A proline, the second of an adjacent pair in a long loop, marks this site on a DUF6398 domain-containing protein from Planctomycetota. The binder is a nanobody, and both chains are numbered sequentially rather than by an antibody scheme. All structures and outcomes here are computed predictions, plausible but untested by experiment.

Target: MNATTPEFETDCRLHLDRFFAAHPDATMEKRAHKALRLLRASEKPIKGKAEGWAAGIVYAVGTYDRPPVGVPNVLNSEFEKLMGVSMGTARNRAAAVREFMTL

Starting nanobody: EVQLLESGGGEVQPGGSLRLSCAASGFTFSSYYMSWYRQAPGKQREWVSTISDDGTPYYAESVKGRFTISRDNAKNTLYLQMSSLRAEDTAVYYCAKVKDDNESGHSEEQFYWGQGTLVTVKP

That proline is the target's Pro68. The starting nanobody, our first running best, has no dependable position on the target.

The first step, Y33D in CDR1, gives a poorer predicted binder. An aromatic ring gives way to a short carboxylate that is costly to bury, but neither version docks reliably enough to show the cause.

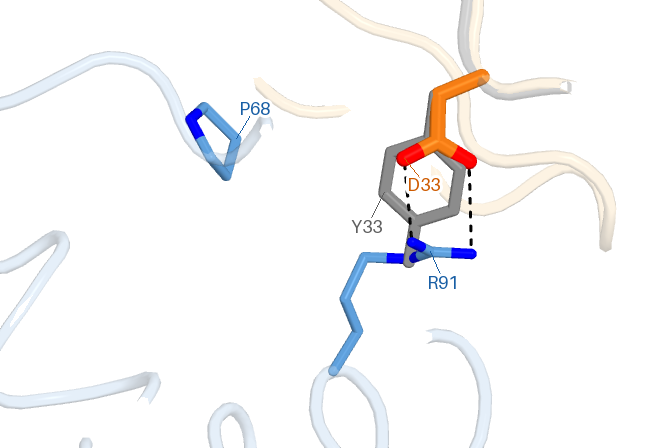
Y33D near target Pro68 and Arg91, with the old binder overlaid on the new pose, the old side chain gray, the new one orange and target residues blue. Each close-up shows one of several predicted models, with close polar atoms joined by dashes; the text follows the consensus of the predictions, so the two can differ.

Y58M in CDR2 also makes a poorer predicted binder. Methionine is hydrophobic but lacks tyrosine's flat, rigid face. That may matter, though there are no trustworthy contacts to check.

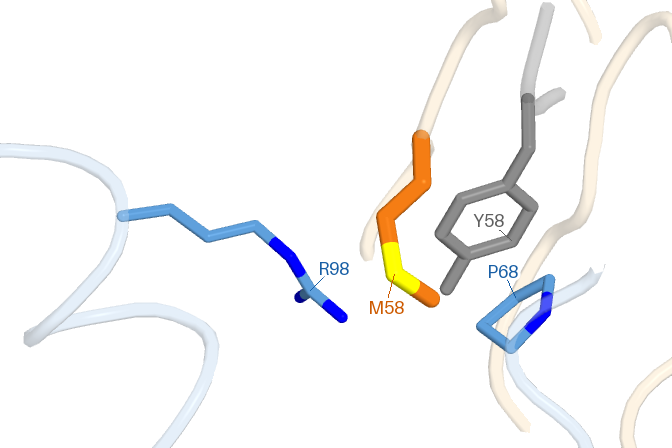
Y58M with target Pro68 and Arg98.

With T50E, also in CDR2, the nanobody is a poorer predicted binder. A small neutral side chain becomes long and acidic, and the placement stays uncertain.

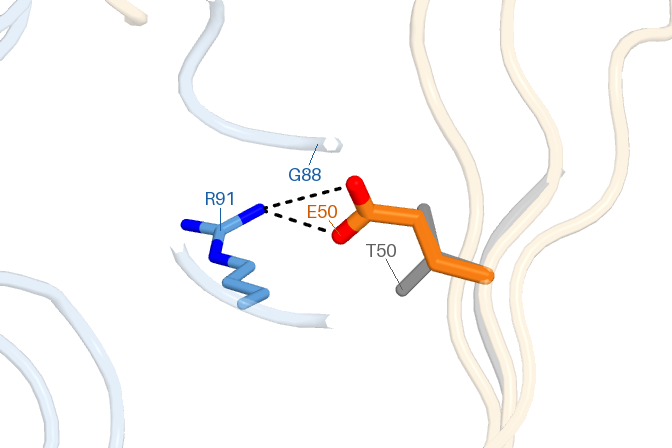
T50E near target Gly88 and Arg91, the old binder overlaid on the new pose.

G105V in CDR3 leaves predicted binding about the same. Valine restricts a backbone that glycine leaves flexible, without settling the complex, so the start remains the running best.

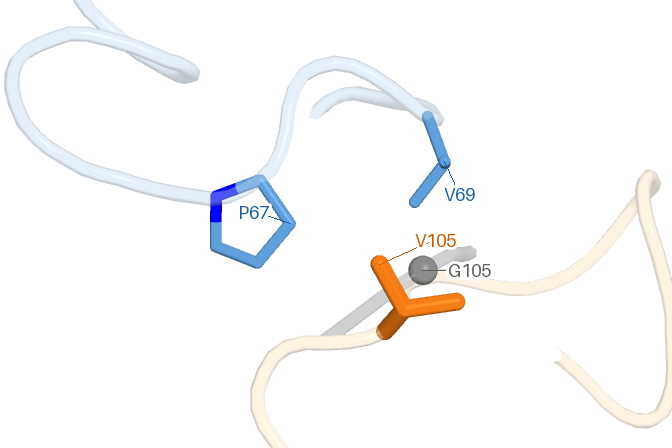
G105V with target Pro67 and Val69.

T50K yields a poorer predicted binder, again with no reliable placement. Since both charges lose here, I suspect length or charge itself rather than its sign.

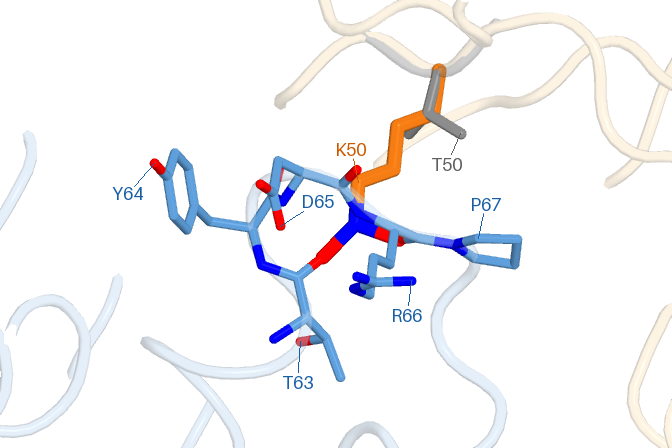
T50K near target Thr63 to Pro67, the old binder overlaid on the new pose.

T50W is a poorer predicted binder too. Tryptophan is uncharged, which points to size as the common problem, although no dependable contacts back that inference.

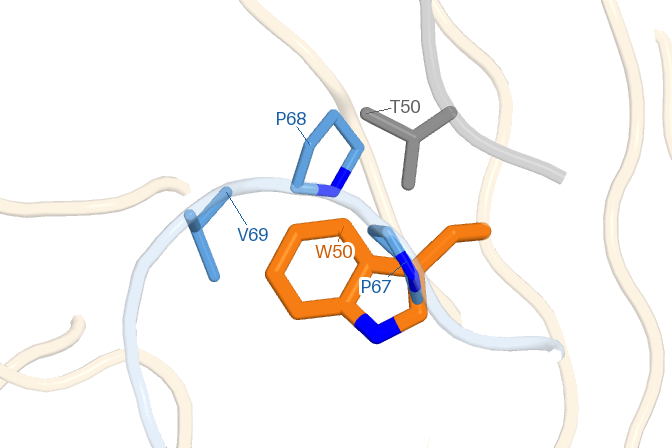
T50W with target Pro67, Pro68 and Val69.

N102D+H106Y makes a comparable predicted binder. CDR3 gains a negative charge and a larger ring but still finds no definite seat, and neither mutation is kept.

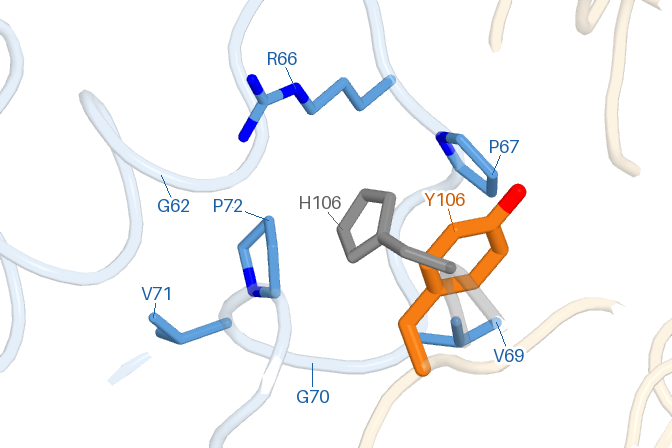
H106Y with target Arg66, Pro67, Gly70 and Pro72.

N102D+S104L likewise leaves predicted binding level. The same aspartate now accompanies a hydrophobic replacement for serine, and the docking remains unresolved.

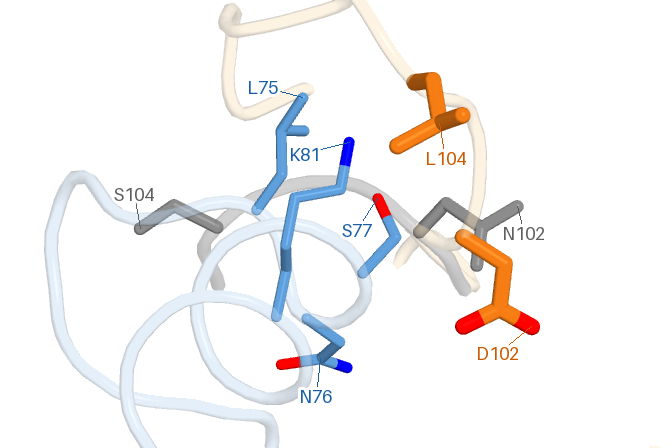
N102D+S104L near target Leu75, Asn76 and Ser77, the old binder overlaid on the new pose.

E103G+H106Y is neither a better nor a poorer predicted binder. Removing a charge and loosening CDR3 alongside the tyrosine produces no clear interface.

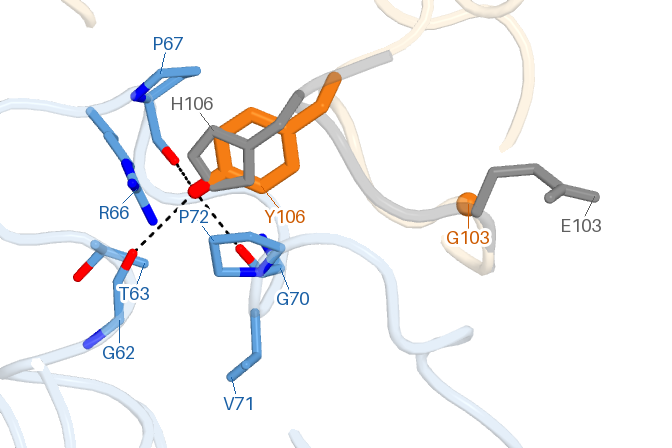
E103G+H106Y with target Arg66, Pro67, Gly70 and Pro72.

Y33N gives a poorer predicted binder, still uncertainly placed. Neutral asparagine loses as aspartate does, suggesting that the missing ring matters more than the charge.

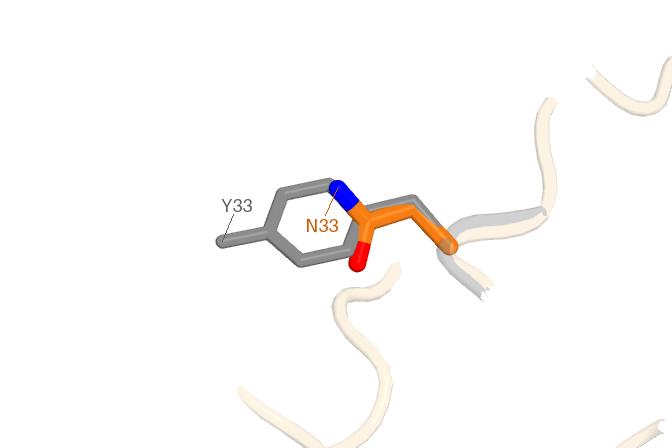
Y33N, the old binder overlaid on the new pose, with no target residue near enough to draw.

T50V+S104D comes out as a poorer predicted binder. Valine keeps threonine's shape without its hydroxyl, while aspartate adds charge to an already acidic CDR3. With paired mutations and no firm contacts, I cannot divide the blame.

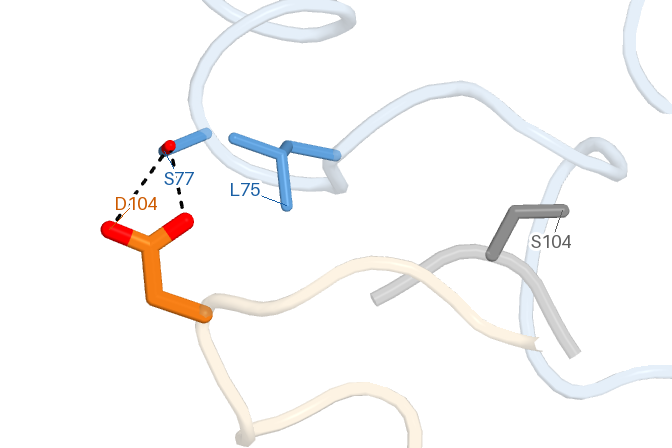
S104D near target Leu75 and Ser77, the old binder overlaid on the new pose.

T50Y+S104L is another poorer predicted binder. Both small side chains become bulky, and no settled complex emerges. This fits a preference for threonine at binder position 50, though leucine may contribute.

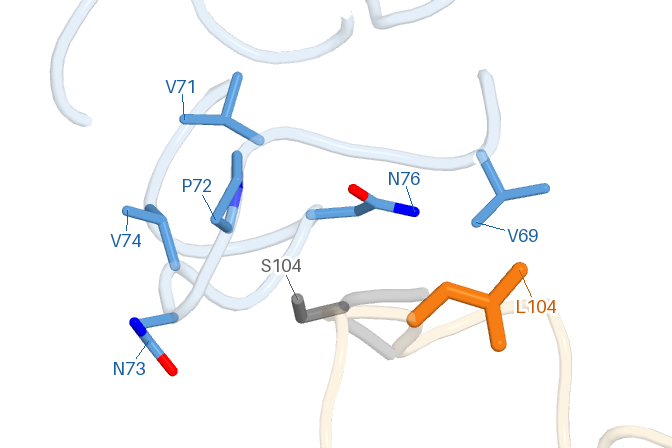
S104L with target Val69, Val71, Pro72 and Asn76.

N102D alone makes a better predicted binder and becomes the running best. The previously unplaced nanobody now docks with Asp102 against the target's Leu75 and Ser77. Its main chain hydrogen-bonds to that of target Asn76, while its side chain bonds to the backbone of Asn76 and Ser77 and to the Ser77 hydroxyl. A short carboxylate suits such a cluster of donors. In hindsight, H106Y and S104L probably cancel this benefit when paired with it.

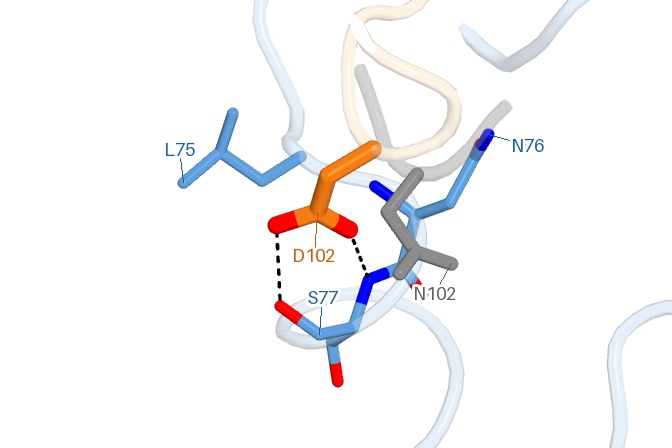
N102D with target Leu75, Asn76 and Ser77.

Y33F+D102N gives a better predicted binder again and is carried forward. Where Tyr33 only grazes the target's Pro68 and Arg91, Phe33 rests against Arg91. The restored Asn102 loses the packing against target Ser77 but keeps the hydrogen bonds, so these apparently need no charge. Elsewhere, binder Glu103 gains a backbone hydrogen bond to target Asn76, and binder His106 now meets target Arg66 and bonds to the Gly70 backbone.

This design differs from the start only by Y33F, so that mutation accounts for the gain over the start. Position 33 seems to favor a ring without a polar tip, consistent with the aspartate and asparagine losses there. Whether the reversion at 102 helps is unresolved.

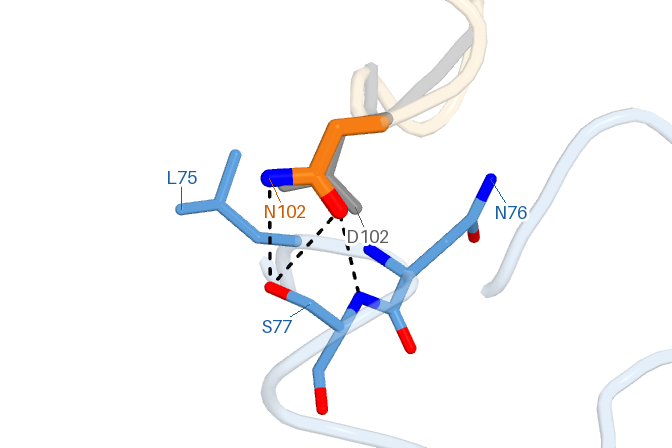
D102N with target Leu75, Asn76 and Ser77.

H106D produces a far poorer predicted binder. His106 lies against the target's Arg66 and Pro72 and hydrogen-bonds to the Gly70 backbone, whereas the aspartate variant cannot be placed reliably. An acid near arginine looks attractive, but it offers neither a ring for packing nor a donor for a backbone carbonyl, which probably costs more.

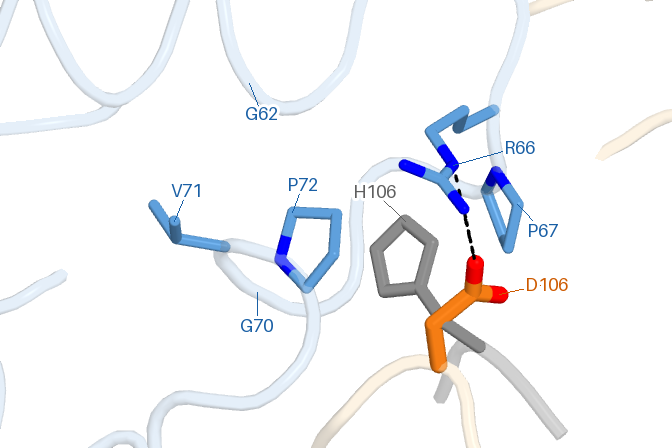
H106D with target Arg66, Pro67, Gly70 and Pro72.

N102S+E103V is also a far poorer predicted binder. In the running best, Asn102 and Glu103 together hold the target's Leu75 to Ser77 stretch, and after mutation the docking becomes uncertain. Serine may be too short for those hydrogen bonds, or branched valine may distort the loop.

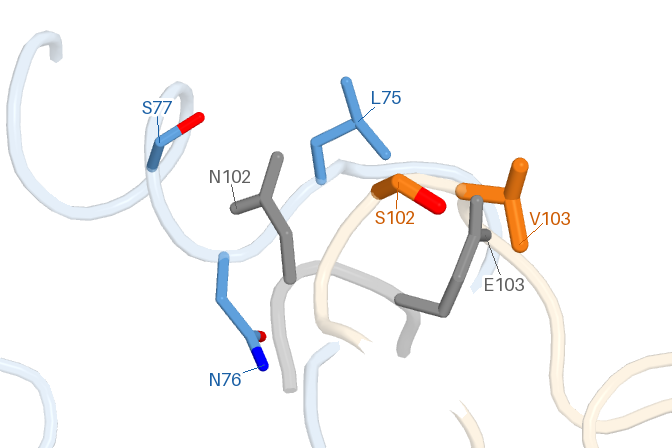
N102S+E103V near target Leu75, Asn76 and Ser77, the variant overlaid on the earlier pose.

S104L by itself makes a poorer predicted binder. Ser104 sits against target Gly70, their main chains hydrogen-bonded, and with leucine the complex loses its definition. Such a close approach plausibly favors a small residue, a preference that may be masked in the earlier, undocked designs.

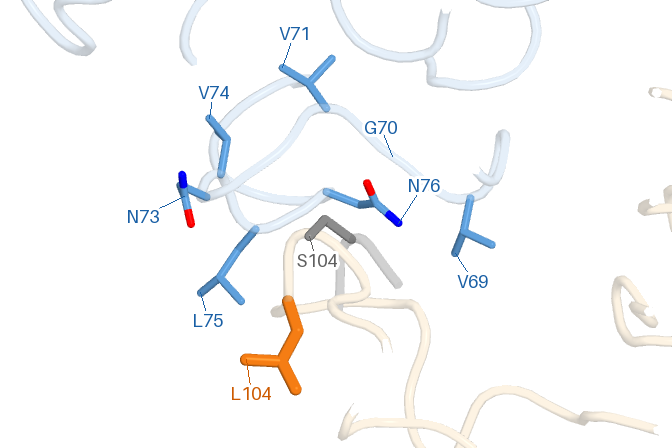
S104L near target Val69, Gly70 and Val71, the variant overlaid on the earlier pose.

F111Y in CDR3 gives a far better predicted binder and becomes the running best. Phe111 has no persistent contact with the target, and Tyr111 merely brushes its Pro67 and Val69. These contacts do not explain so large a gain. The added hydroxyl might help organize CDR3, but that is conjecture.

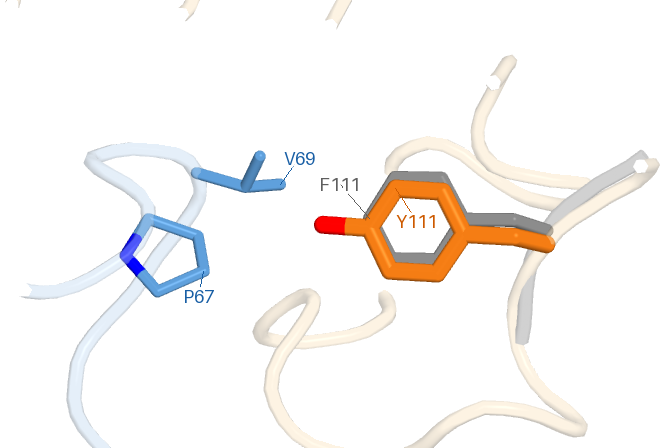
F111Y with target Pro67 and Val69.

With D101P+E103N the nanobody is a better predicted binder, and both mutations are kept. Each position makes a backbone hydrogen bond to target Asn76 before and after, while binder Phe33 gains packing against target Val69. Proline may stiffen CDR3 in a useful shape, or shedding two negative charges may ease repulsion within it. Neither mutation is tested alone.

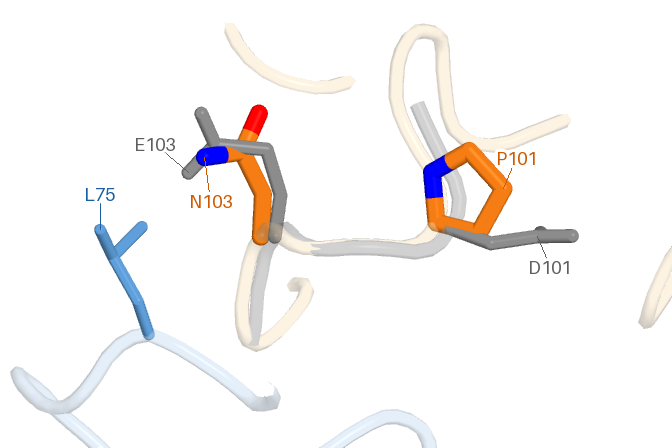
D101P+E103N with target Leu75.

The overall best design is therefore Y33F+D101P+E103N+F111Y, a far better predicted binder than the start, with a confidently modelled interface.

Final nanobody: EVQLLESGGGEVQPGGSLRLSCAASGFTFSSYFMSWYRQAPGKQREWVSTISDDGTPYYAESVKGRFTISRDNAKNTLYLQMSSLRAEDTAVYYCAKVKDPNNSGHSEEQYYWGQGTLVTVKP

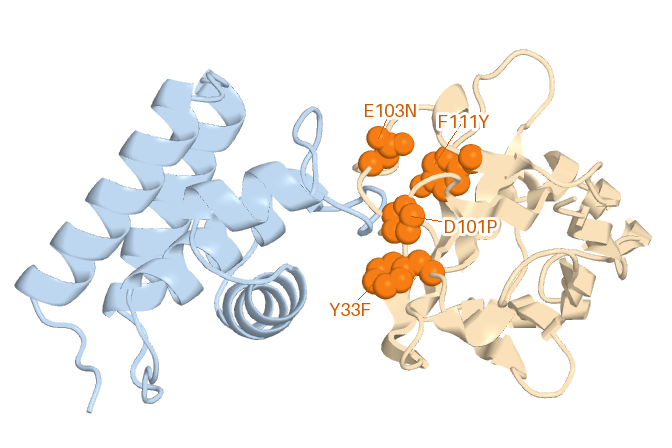
The whole final complex, with the target pale blue, the binder pale orange and side chains that differ from the start as orange spheres.

The predictions favor a binder that packs around the target's proline pair and hydrogen-bonds along the backbone beyond it. Binder Thr50 and Tyr58 meet target Pro68, framework Trp47 covers target Asp65 through Pro68, and framework Glu61 lies against target Tyr64 and Asp65. Binder position 33 does best as phenylalanine, against target Val69 and Arg91.

In CDR3, they favor a short hydrogen-bonding side chain at 102, asparagine or aspartate, facing target Leu75 to Ser77, with the Pro101 and Asn103 combination flanking Asn102 in the best design. They also favor a small serine at 104 against target Gly70, tyrosine at 111, and histidine at 106, which finally nestles among target Arg66, Pro67 and Pro72 and bonds to the backbone of Pro67 and Gly70. They argue against small polar residues at 33, long or bulky ones at 50, methionine at 58, leucine at 104, aspartate at 106, and serine at 102 combined with valine at 103.